Tuning a nanobody against a lithostathine-like protein

A loop proline, the first of two in a row, is the most distinctive residue of this site on the lithostathine-like protein of Hyalella azteca. The binder is a nanobody of 116 residues. All structures and effects on binding here are computed rather than measured, reflecting how a predicted interface is judged.

Target sequence: MELPKLLYHTCEITQACKPGFEAVGGFCYFFSTNAVNFATARSSCPLGSVLAYPSSAAQMADLVAYLNNNKSGITDWWVALTLNAGQWFWSDGTVTTGENLGNSNNEPCARLDAPPNYAPRDNSCTITYRFVCQYK

Starting nanobody: EVQLVESGGGLVQAGGSLRLSCAASGSIAGADKAGWYRQAPGKQRVVVASIHRDGEAKYSNSVKGRFTISRDNAKNTVYLQMNSLKPEDTAVYYCWLNYGPDLDYWGQGTQVTVSS

Numbering runs sequentially along each chain and follows no antibody scheme. In the starting model, the binder's CDR1 loop meets the target's Asp76 and Asp113, CDR2 faces Glu99, Pro115, Pro116 and Arg121, and CDR3 reaches Ala35, Thr75 and Arg130. Each variant is made from the running best and compared with it.

What does Pro101Tyr do in the binder's CDR3?

Result: The calculation disfavors it, and proline stays. Tyrosine rests against the target's Ala35 just as proline does. Elsewhere, binder Trp96 gains a hydrogen bond to the backbone of target Gly73, while binder Glu56 loses its bond to target Asn100. This exchange does not clearly explain the setback, though proline's restraint on the loop may matter.

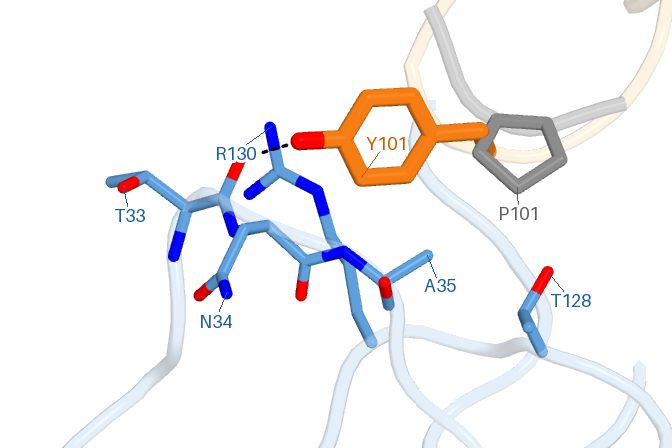
Pro101Tyr near the target's Ala35, Thr128 and Arg130, with the old side chain gray, the new one orange and target residues blue. Here and below, any dashes link polar atoms that lie close in one sampled model; the text goes by what most predictions agree on, which may be fewer bonds.

How does Asp104Leu, farther along CDR3, fare?

Result: It is strongly disfavored and is dropped. The aspartate only grazes the target's Gly73, yet with leucine the nanobody cannot be placed reliably. So faint a contact does not account for so large an effect.

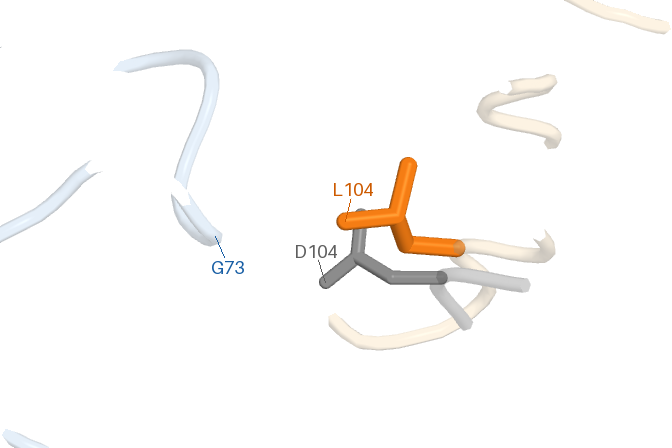
Asp104Leu beside the target's Gly73.

What follows from Lys33Gln + Lys58Trp, in CDR1 and CDR2?

Result: The calculation strongly disfavors the pair, so both lysines remain. Binder Lys33 forms salt bridges with the target's Asp76 and Asp113 and lies against Thr75 and Ala114. Binder Lys58 pairs with target Glu99 and leans on Pro116. The variant has no dependable docked arrangement. Removing positive charges that face acidic residues is a plausible cause, but neither mutation can be blamed alone.

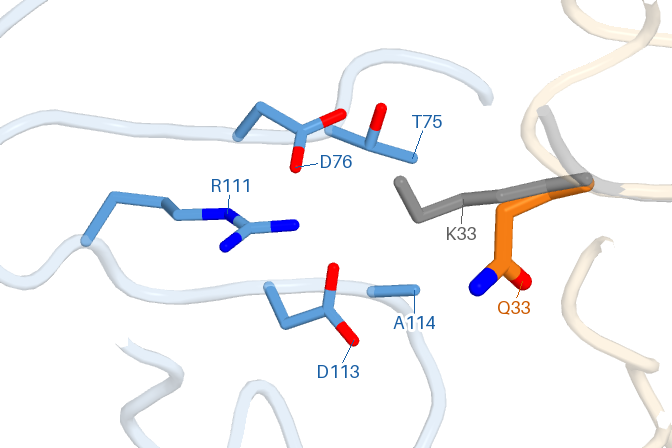
Lys33Gln, laid onto the earlier design's pose, among the target's Thr75, Asp76, Arg111 and Asp113.

How does Tyr59His, in CDR2, compare?

Result: It is favored and becomes the running best. Both tyrosine and the smaller, more polar histidine merely brush the target's Pro116, so the contacts leave the gain unexplained.

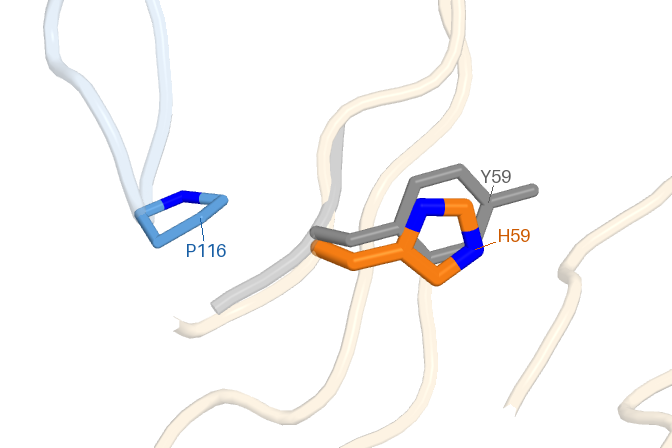
Tyr59His beside the target's Pro116.

What is the effect of Glu56Trp in the same loop?

Result: It is strongly disfavored, and glutamate is kept. Binder Glu56 makes a salt bridge to the target's Arg121 and a hydrogen bond to Asn100, although it sits near the like charge of Glu99. Tryptophan instead hydrogen-bonds to target Glu99 and lies against Asn100, with the salt bridge gone. A bulky ring may fit poorly in this polar patch despite making contacts of its own.

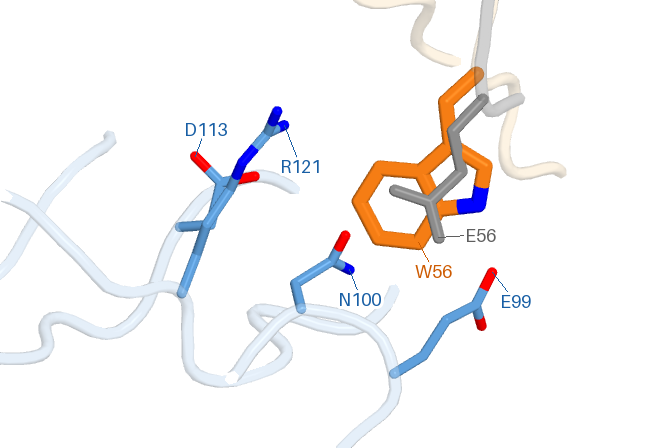
Glu56Trp with the target's Glu99, Asn100 and Arg121.

What happens with Lys58Phe, also in CDR2?

Result: The calculation strongly disfavors it, leaving the running best unchanged. Lysine pairs with the target's Glu99 and runs alongside Pro116 and Asn117, whereas phenylalanine yields no trustworthy model of the complex. Either the lost charge or the rigid ring could be responsible, and this variant cannot separate them.

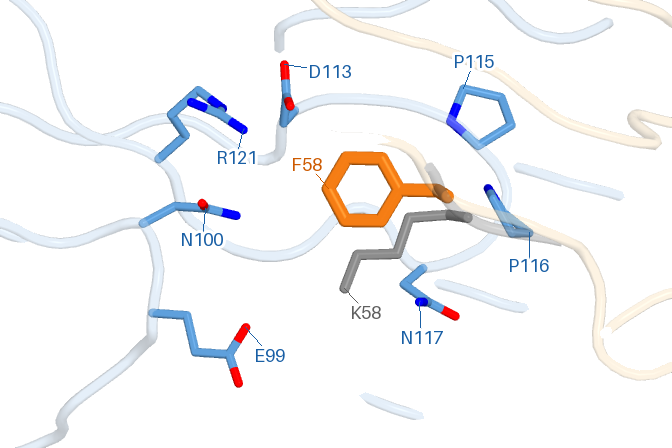
Lys58Phe with the target's Glu99, Pro116 and Asn117.

What does Asn98Phe do in CDR3?

Result: It is strongly favored and is carried forward with His59. Asparagine hardly reaches the target's Thr75 and Asp76, while phenylalanine packs against both. Binder Tyr37 also gains contact with target Ser72, and binder Trp96 with target Gly73. The ring probably fills underused space and helps its neighbors settle against this stretch of the target.

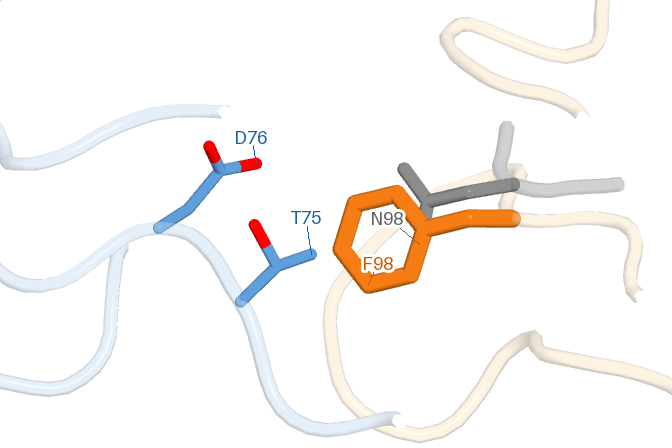
Asn98Phe beside the target's Thr75 and Asp76.

How does Glu56Asp, which shortens a CDR2 side chain, fare?

Result: The calculation is about neutral, so glutamate stays. Aspartate remains near the like charge of target Glu99 and gives up the salt bridge to target Arg121. That bridge therefore seems dispensable, which suggests that tryptophan's earlier penalty comes more from its bulk or its lack of charge.

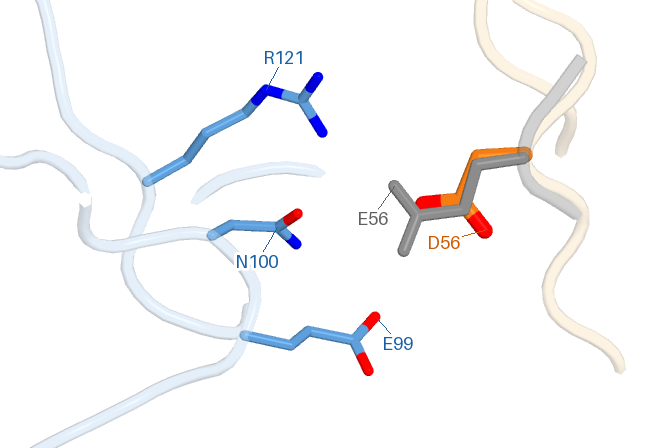
Glu56Asp with the target's Glu99, Asn100 and Arg121.

What comes of Phe98Tyr + Asp104Ser, both in CDR3?

Result: The pair is favored, and both mutations enter the running best. Tyrosine keeps the ring against the target's Thr75 and Asp76 and adds hydrogen bonds to the Thr75 backbone and to Asp76. Binder Ser104 has no lasting contact with the target, where aspartate skims Gly73. The new hydrogen bonds are an appealing explanation, but neither mutation is tested alone.

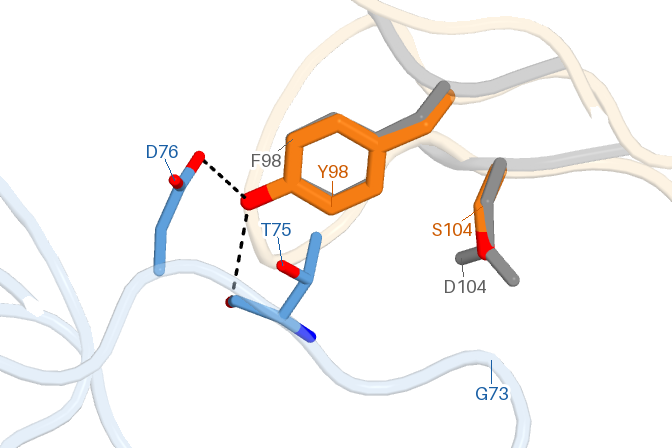
Phe98Tyr + Asp104Ser with the target's Gly73, Thr75 and Asp76.

What is the effect of Asp32Ile in CDR1?

Result: It is disfavored and set aside. Binder Asp32 lies near the target's Asp76 and Asp113, so removing its charge might be expected to ease repulsion. However, isoleucine finds no steady partner, binder Trp96 loses contact with target Pro115, and binder Tyr98 loses its bond to the backbone of target Thr75. The aspartate may support a loop shape that outweighs the repulsion.

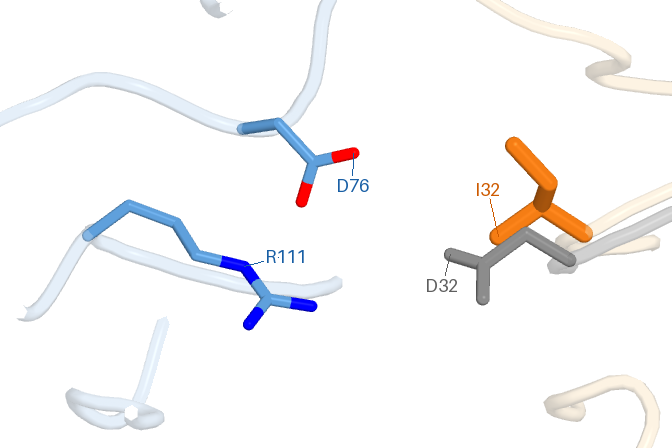
Asp32Ile near the target's Asp76 and Arg111.

How does Lys58Arg, in CDR2, compare?

Result: It comes out roughly level, and lysine is retained. Arginine trades the salt bridge to target Glu99 and the contact with Pro116 for hydrogen bonds to the target's Asn100 and Asn117, also resting against the latter. It approaches the like charge of target Arg121, so gains and losses may cancel.

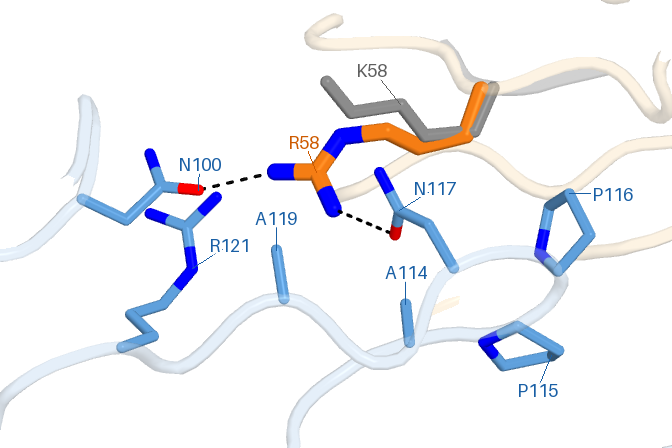
Lys58Arg with the target's Asn100, Pro116, Asn117 and Arg121.

What does Pro101Leu do in CDR3?

Result: The calculation disfavors it, and proline again stays. In the running best, binder Pro101 nestles against the target's Ala35 and Tyr129, and its backbone hydrogen-bonds to Arg130. Leucine only grazes target Thr128. The binder's Ser50 and Trp96 also stop packing against target Pro115, and binder Tyr98 loses its backbone partner at target Thr75. Together with the tyrosine result, this suggests that proline holds CDR3 in a useful shape.

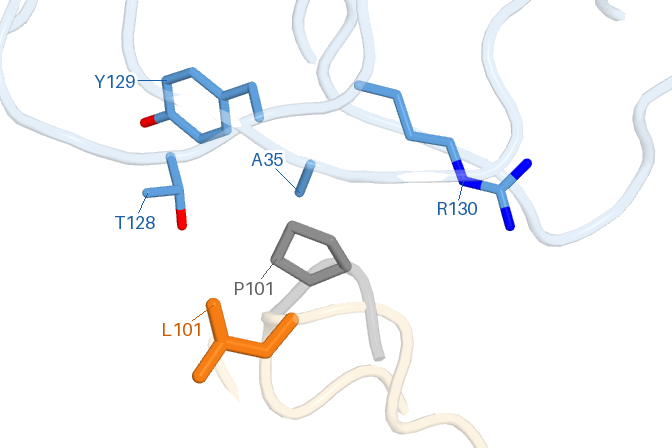
Pro101Leu with the target's Ala35, Thr128, Tyr129 and Arg130.

What happens when Lys58Gly removes a CDR2 side chain?

Result: The calculation shows little preference, so the running best keeps lysine. Glycine gives up the salt bridge to target Glu99 and scarcely meets Pro116, while binder Glu56 gains a hydrogen bond to target Asn100. The charge thus appears optional, and phenylalanine's penalty more likely reflects its ring, although that comparison uses an earlier design.

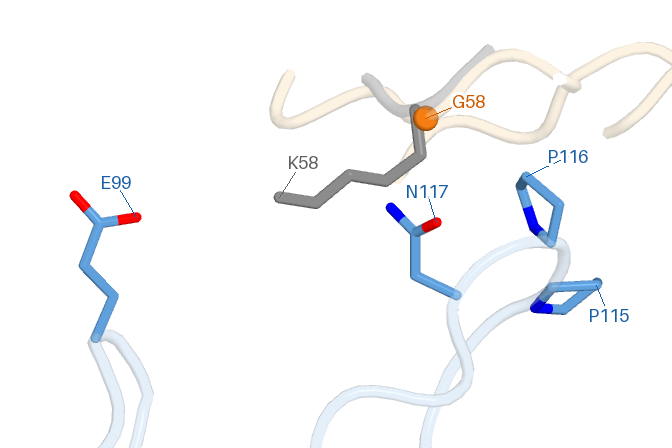
Lys58Gly with the target's Glu99, Pro115, Pro116 and Asn117.

How does Lys33Trp + His59Leu, spanning CDR1 and CDR2, fare?

Result: It is strongly disfavored, and neither mutation is kept. Tryptophan touches the target's Asp113 and Ala114 and hydrogen-bonds to Asp113, but lysine's salt bridges to Asp76 and Asp113 vanish. Binder His52 loses its hydrogen bond to target Asp113, and binder Ser50 its packing against target Pro115. Leucine, like histidine, only brushes target Pro116. The contacts point toward the loss of lysine, though the paired change cannot prove it.

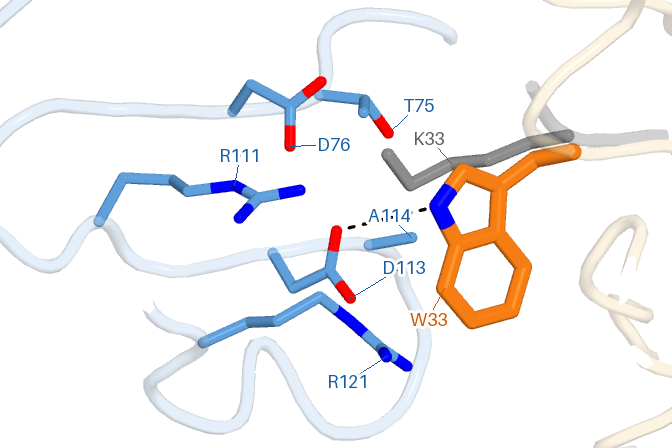
Lys33Trp among the target's Thr75, Asp76, Asp113 and Ala114.

What is the effect of Ser50Tyr in CDR2?

Result: The calculation strongly disfavors it, and serine remains. Serine fits against the target's Pro115 and hydrogen-bonds to its backbone. With tyrosine the nanobody's placement becomes uncertain, probably because such a close approach leaves no room for a ring.

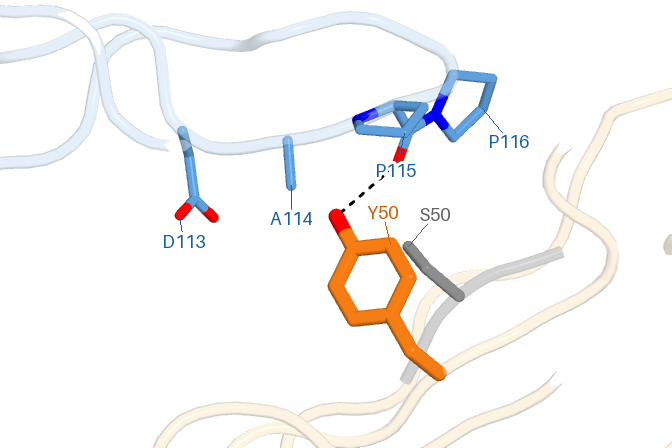
Ser50Tyr with the target's Ala114, Pro115 and Pro116.

The best design overall carries Tyr59His + Asn98Tyr + Asp104Ser. The calculation strongly favors it over the start, and its interface is predicted with confidence.

Final nanobody: EVQLVESGGGLVQAGGSLRLSCAASGSIAGADKAGWYRQAPGKQRVVVASIHRDGEAKHSNSVKGRFTISRDNAKNTVYLQMNSLKPEDTAVYYCWLYYGPDLSYWGQGTQVTVSS

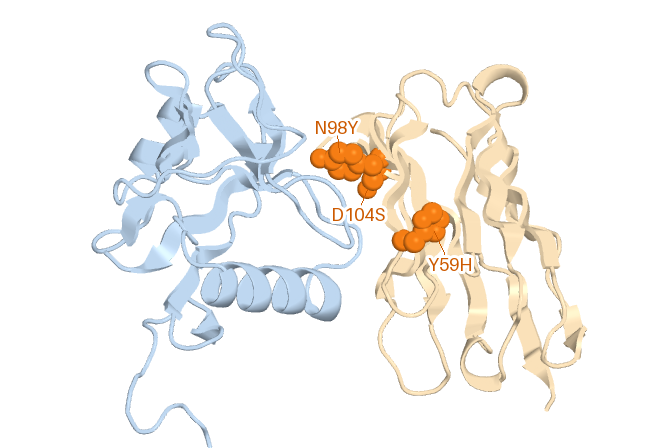
The whole final complex, with the target pale blue, the binder pale orange and the side chains that differ from the start as orange spheres.

Against this target, the predictions favor an aromatic ring at binder position 98, lying on the target's Thr75 and Asp76. Phenylalanine brings a large gain, and tyrosine together with Ser104 improves on it. They also favor keeping the binder's Lys33 between the target's Asp76 and Asp113, a small polar Ser50 against target Pro115, and a rigid Pro101 by target Ala35 and Tyr129. Binder His59 is preferred for no evident reason. The binder's Tyr37, Val47, His52, Trp96, Asp102 and Trp106 also support the modelled interface, but no variant tests them.

Salt bridges are not all equal in these predictions: binder position 56 accepts aspartate, and 58 accepts arginine or glycine, even though the original bridges disappear. The changes to avoid in the binder are aromatic rings at 50, 56 and 58, tyrosine or leucine at 101, isoleucine at 32, leucine at 104 and, judging from paired mutations only, the loss of lysine at 33.